The target was the putative lipoprotein LprB from Mycobacterium bovis.

Target sequence: CSDSGDNKPGATIPSTPANAEGRHGPFFPQCGGVSDQTVTELTRVTGLVNTAKNSVGCQWLAGGGILGPHFSFSWYRGSPIGRERKTEELSRASVEDINIDGHSGFIAIGNEPSLGDSLCEVGIQFSDDFIEWSVSFSQKPFPPPCDIAKELTRQSIANSK

Starting minibinder: SSEADIKKRLKKLIRFLAQDLADNADEDDDDDVKDFIKLLQKFADNPSDDLMKEILELAKKFPKLEEKALFRFILAILPKLVNQ

Co-folded model of the target and the binder:
């Protein structure tokens, strides 16, 4: 076996310690800085109630509760986006790479036979963190879900620091 | 909505609720309430029978936890999230 290693003694501090606390991305304000009004305007769903609003995310529901239209922002700190992507690949109609404002991630589409492509989720990585916007409709008509998810994501990135 | 989508929504629901509980915890709350909240956060990330049993055991030791309708709701849906 060959052992042609690089020997740079006294160089810099190791940059990637194993099992250490990960490097965090930017700070995201509550709901990714997106207002209830913006969610209502983009989704065109009336009667939304913000049922969760805290440091890890926000959720909006309408009639039908968890079975109705569902919109959420999630902020995962120190959690691998790859695990989320694999979960999406097992259940969604498609999962593809996406880049939003220079940040890599995934876009996932859910399909319902009676509705078509009624769900879109965008996940974007920031170092060892990621955010996810989820946009899901339960009845026609609805605006294109991926256009909404991408716009909400753009706004949250712009609101981050 | 598919079964997988509904389960993902329920996991998000538990995650958000656990954070609300953590944010609103009184500094005078028992450590066991704080432990309950942390177990819920772990469960929401990675549901398992072991974590469910830990949460249920803690709830048995501290029946005051079940006086809150929110905690009773959480305890009732845990099995649905493990049996995927």
């Amino acid at each position: 076996c060959s052992d042609s290693g690089d020997n740079k003694p006294g160089a810099t501090i190791p940059s990637t310690p194993a099992n250490a606390e990960g490097r965090h991305g930017p700070f995201f304000p509550q709901c990714g800085g997106v207002s209830d009004q913006t969610v209502t305007e983009l989704t065109r769903v009336t009667g939304l109630v913000n049922t969760a609003k805290n440091s890890v995310g926000c959720q909006w529901l309408a009639g039908g509760g968890i079975l109705g239209p569902h919109f959420s922002f999630s902020w995962y700190r120190g959690s691998p986006i790859g695990r989320e992507r694999k979960t999406e690949e097992l259940s969604r109609a498609s999962v593809e790479d996406i880049n939003i404002d220079g940040h890599s991630g995934f876009i996932a589409i859910g399909n319902e036979p009676s509705l078509g492509d009624s769900l879109c989720e965008v996940g974007i990585q920031f170092s060892d963190d990621f955010i996810e916007w989820s946009v899901s409709f339960s009845q026609k008509p609805f605006p294109p879900p991926c256009d909404i998810a991408k716009e909400l994501t753009r706004q949250s990135i712009a609101n981050s620091k | 909505s598919s079964e997988a989508d509904i389960k993902k929504r329920l996991k998000k629901l538990i995650r958000f609720l656990a954070q609300d509980l953590a944010d609103n915890a009184d500094e005078d709350d028992d450590d066991d309430v704080k432990d309950f909240i942390k177990l819920l956060q772990k469960f929401a990330d990675n549901p398992s029978d072991d974590l469910m049993k830990e949460i249920l055991e803690l709830a048995k030791k501290f029946p005051k936890l079940e006086e809150k309708a929110l905690f009773r709701f959480i305890l009732a849906i845990l099995p649905k999230l493990v049996n995927q």

All structures and effects on binding described here were computed predictions, not measurements.

The first mutant, K8Y with R9Y in helix 1, came out behind the starting design in the prediction. Binder Lys8 had formed salt bridges with target Glu84, Glu88, Glu121 and Glu132, and binder Arg9 had hydrogen-bonded to the target backbone at Ile66 and Gly68. The tyrosines made hydrogen bonds and packing contacts of their own, but neutral rings probably suited this acidic region less well. The starting design remained the template, the best design so far and the basis for the next mutant.

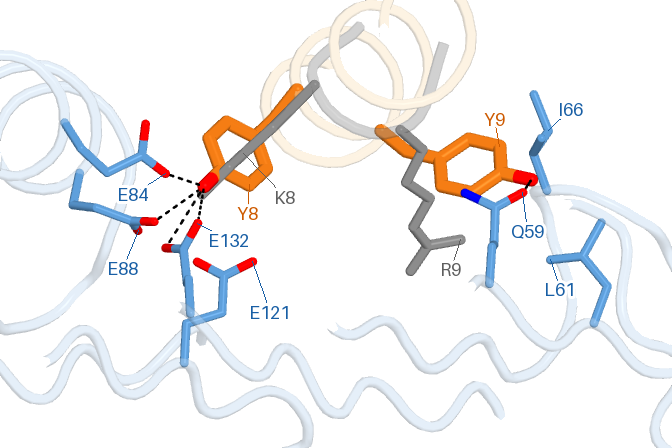
K8Y and R9Y near target Gln59, Ile66, Glu84, Glu88, Glu121 and Glu132, with old side chains gray, new ones orange and target residues blue. Throughout, dashed lines are the polar contacts of just the one model drawn; some don't hold up in repeat predictions, and the text doesn't count them.

D23E, F73D and K80Y together came out ahead and were carried forward. In helix 1, Asp23 had only grazed target Asn54 and Ser55, whereas the longer glutamate hydrogen-bonded to both the side chain and backbone of Ser55. Positions 73 and 80, in helix 5, made no stable target contact before or after. The added reach was a plausible cause, although no edit was tested alone.

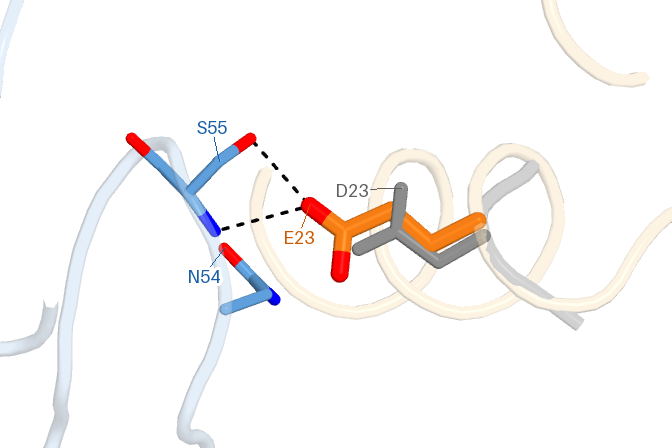
D23E beside target Asn54 and Ser55.

The single helix 1 edit L13S was expected to help greatly, and this mutant became the template. Leucine had scarcely met target Gln59, while serine formed a hydrogen bond with it, suggesting that a small polar group better matched the amide. In helix 5, binder Ile77 and Tyr80 also settled against target Ile66 and Leu67, respectively.

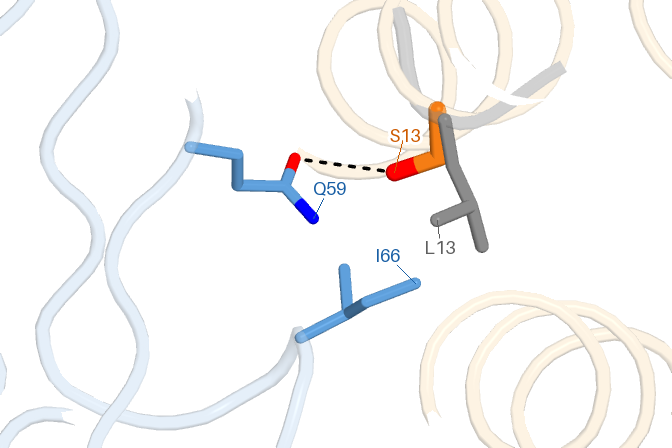
L13S with target Gln59 and Ile66.

R15V, also in helix 1, fell behind in the prediction and was dropped. Arginine had hydrogen-bonded to the backbone of target Val56 and Trp75 while lying against Val56 and Tyr76. Valine kept only a glancing contact with Val56, presumably because it lacked both the length and the hydrogen-bond donors.

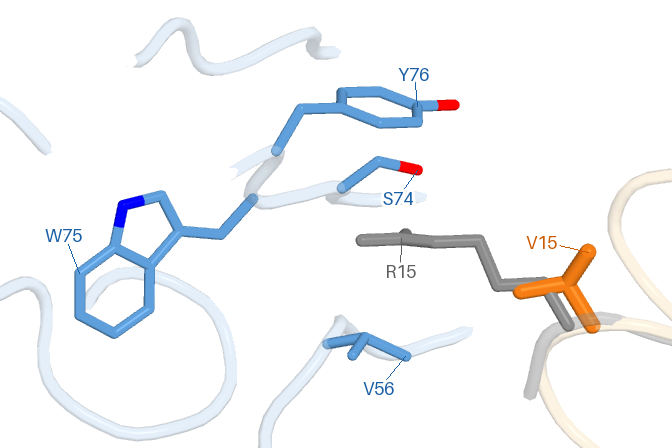
R15V with target Val56, Ser74, Trp75 and Tyr76.

The mutant combining D30S and I77V came out slightly ahead and replaced the template. Position 30, in helix 2, had no lasting contact with the target, and valine at 77 rested on target Ile66 and Leu67 as isoleucine had. These contacts did not explain the small gain.

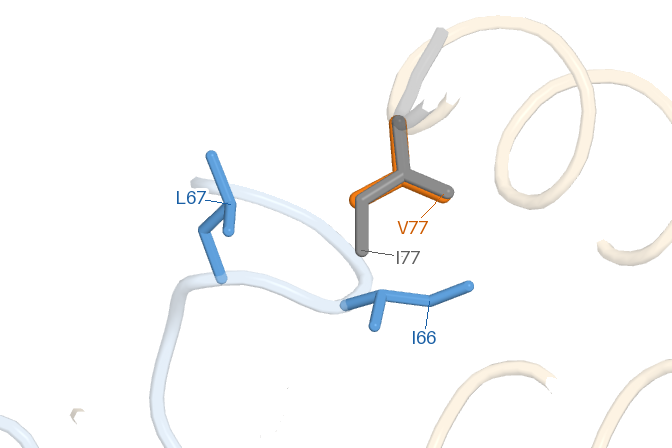
I77V beside target Ile66 and Leu67.

Pairing Q19E in helix 1 with A69Q in helix 5 left the prediction essentially level, so the template stood. Like the similarly shaped glutamine, glutamate lay against target Asn54 and Val56 and hydrogen-bonded to Ser55. Binder Gln69 made fuller contact with target Thr51 than alanine had, without evident net benefit.

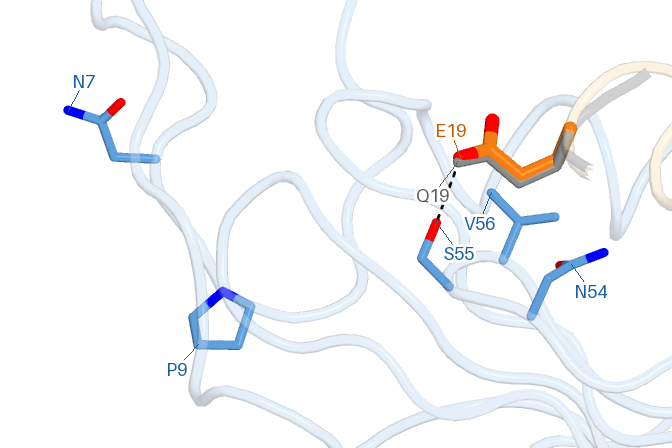
Q19E with target Asn54, Ser55 and Val56.

K12L, D20V and I74L, made together, were expected to hurt severely and were discarded. In helix 1, leucine gave up the salt bridges from binder Lys12 to target Glu121 and Glu132, and valine gave up the hydrogen bond from binder Asp20 to target Asn54. In helix 5, position 74 lost a marginal contact with target Ile66. The bond between binder Ser13 and target Gln59 also disappeared. The loss of polar pairings probably mattered most, but the share of each edit was unresolved.

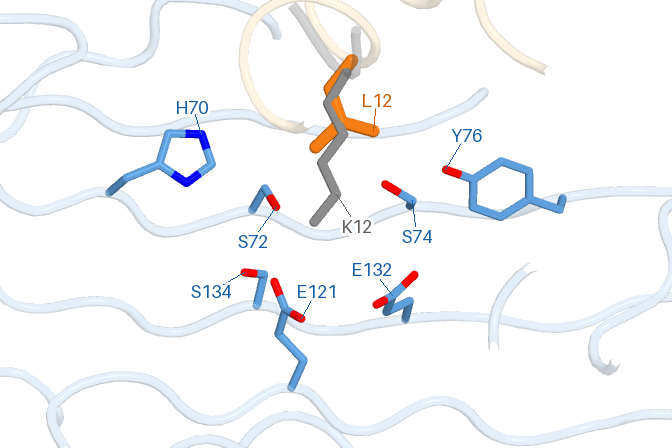
K12L among target His70, Ser72, Ser74, Tyr76, Glu121 and Glu132.

A mutant carrying Q19E, D20S and Y80R came out behind and was not kept. Each new side chain retained its predecessor's partners, including target Asn54 for binder Ser20 and target Leu67 for binder Arg80, so the local contacts offered little explanation. Since Q19E had been tolerated in another pairing, the other two edits were the likelier causes.

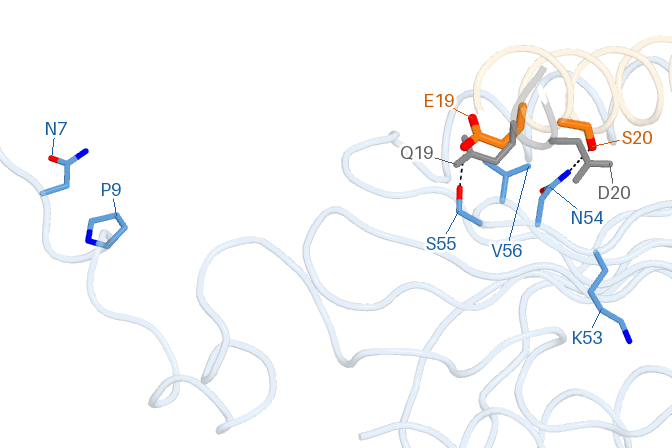
Q19E and D20S near target Lys53, Asn54, Ser55 and Val56.

I74V alone made no appreciable difference to the prediction, and the template kept isoleucine. Both side chains only brushed target Ile66, consistent with a peripheral position where one methyl group mattered little.

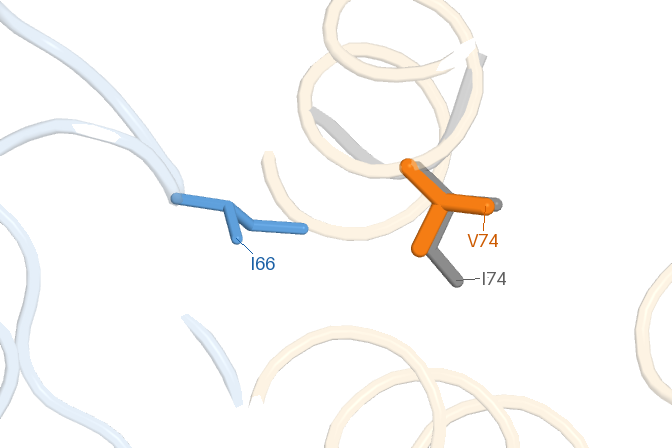
I74V beside target Ile66.

With D20S and L70I, the design fell far behind in the prediction, and neither edit was retained. Binder Ser20 still hydrogen-bonded to target Asn54, while isoleucine at 70, in helix 5, kept the contact with target Thr51 and added Ile66. The binder's pose shifted, however, and its Ile6 no longer rested on target Leu67. Both mutants containing D20S had now fared poorly, which suggested a preference for aspartate without isolating it.

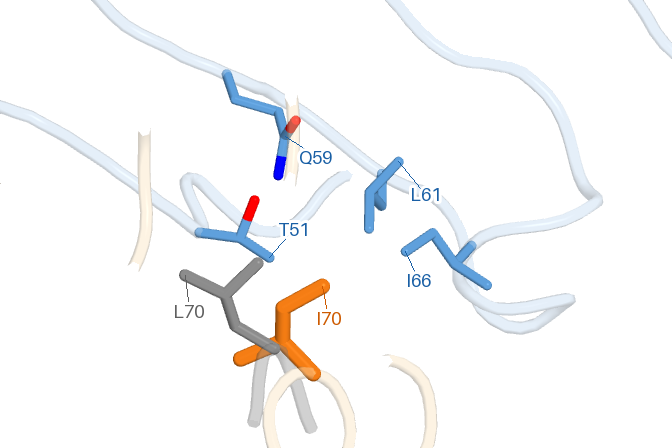
L70I near target Thr51, Gln59, Leu61 and Ile66, with the old binder laid onto the new pose.

The combination of Q19L, A69R and L70T was expected to hurt, leaving the template unchanged. Leucine preserved the packing at position 19 but could not hydrogen-bond to target Ser55, and neighbouring binder Asp20 lost its bond to target Asn54. Binder Arg69 and Thr70 gained hydrogen bonds to the target backbone at Ala62 and Thr51, respectively, which apparently did not compensate.

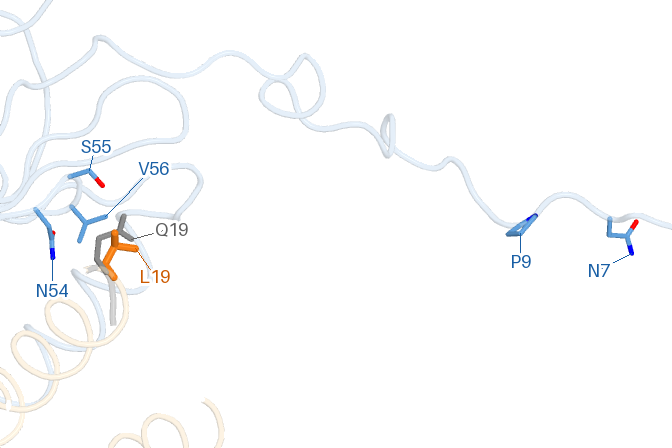
Q19L with target Asn54, Ser55 and Val56.

S2Y, in the binder's N-terminal loop, came out about even with the template and was not adopted. Tyrosine kept the main-chain hydrogen bond to target Glu112, leaned on that residue and bonded to the backbone of target Leu67. Binder Ser1 meanwhile lost its bond to Glu112, which may have offset the additions.

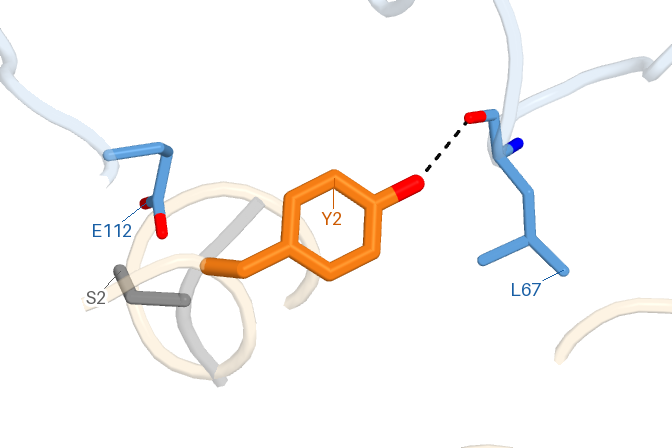
S2Y with target Leu67 and Glu112.

The prediction placed the mutant with A4T, R15F and Q41Y behind the template, and it was set aside. Position 4 in helix 1 still only skimmed target Ser91, and position 41 in helix 2 still had no consistent partner. Phenylalanine at 15 maintained the packing against target Val56 and Tyr76 but lost arginine's hydrogen bonds to the target backbone. Taken with R15V, this suggested that packing alone was insufficient there, though the accompanying edits could have contributed.

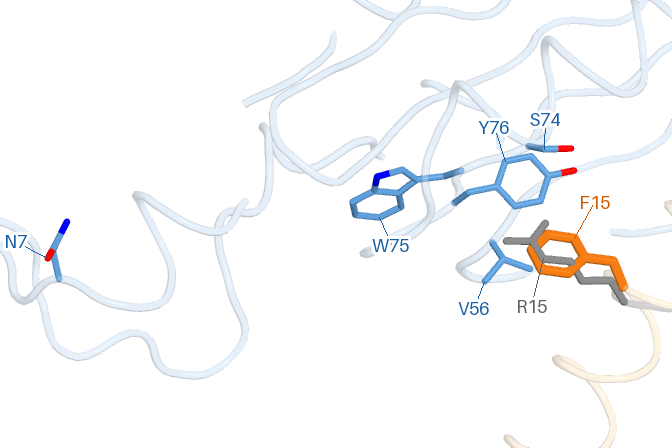
R15F with target Val56, Ser74, Trp75 and Tyr76.

R9S with L10W, in helix 1, came out far behind and was rejected. Serine still touched target His70 but lost arginine's hydrogen bonds to target Ser136 and the backbone of Ile66 and Gly68. Tryptophan lay against Ile66, which leucine had hardly reached, and bonded to its backbone. Both mutants lacking binder Arg9 had fallen behind, implying that its long, multiply bonding side chain was hard to replace, although it was never edited alone.

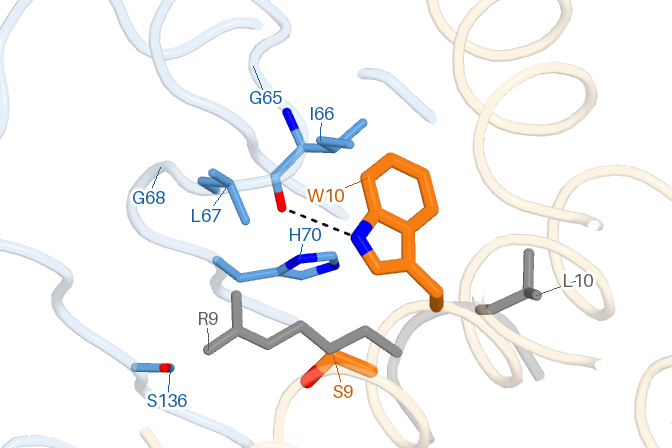
R9S and L10W near target Ile66, Leu67, Gly68, His70 and Ser136.

The best design overall was the template carrying L13S, D23E, D30S, F73D, I77V and K80Y. It came out far ahead of the starting design, with a confidently predicted interface.

Final sequence: SSEADIKKRLKKSIRFLAQDLAENADEDDSDDVKDFIKLLQKFADNPSDDLMKEILELAKKFPKLEEKALFRDILAVLPYLVNQ

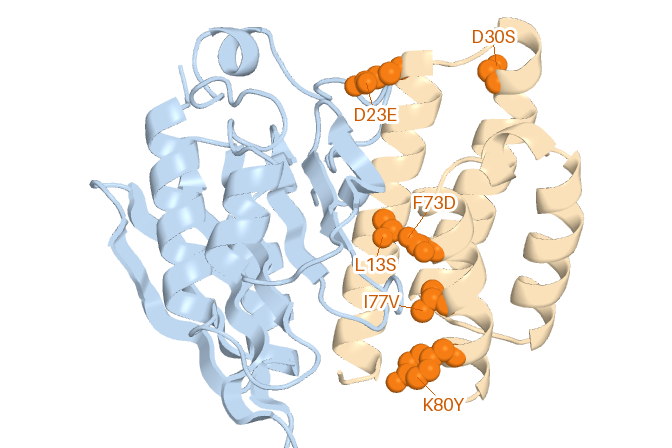
The final complex, with the target pale blue, the binder pale orange and side chains that differ from the start as orange spheres.

Overall, the predictions favored an interface carried by binder helix 1. Lys8 and Lys12 supplied positive charge to the target's glutamates, while Arg9 and Arg15 combined long reach with hydrogen bonds to its backbone. Binder Phe16, never varied, provided an aromatic ring against the target strands around Ala52 and Val56 to Gln59. The clearest single gain came from a small polar residue, Ser13, opposite target Gln59. Binder Gln19, Asp20 and Glu23 offered hydrogen-bonding groups to target Asn54 and Ser55. Helix 5 added packing, with binder Leu70 on target Thr51, and binder Asp73, Val77 and Tyr80 across the target's hydrophobic Leu61, Ile66 and Leu67.

The predictions disfavored mutants that exchanged the basic residues at 8, 9, 12 or 15 for neutral ones, replaced Asp20 or Leu70, or made position 19 hydrophobic, although most of that evidence came from combined edits. Extra contacts at peripheral binder positions 2 and 69 brought no evident predicted benefit.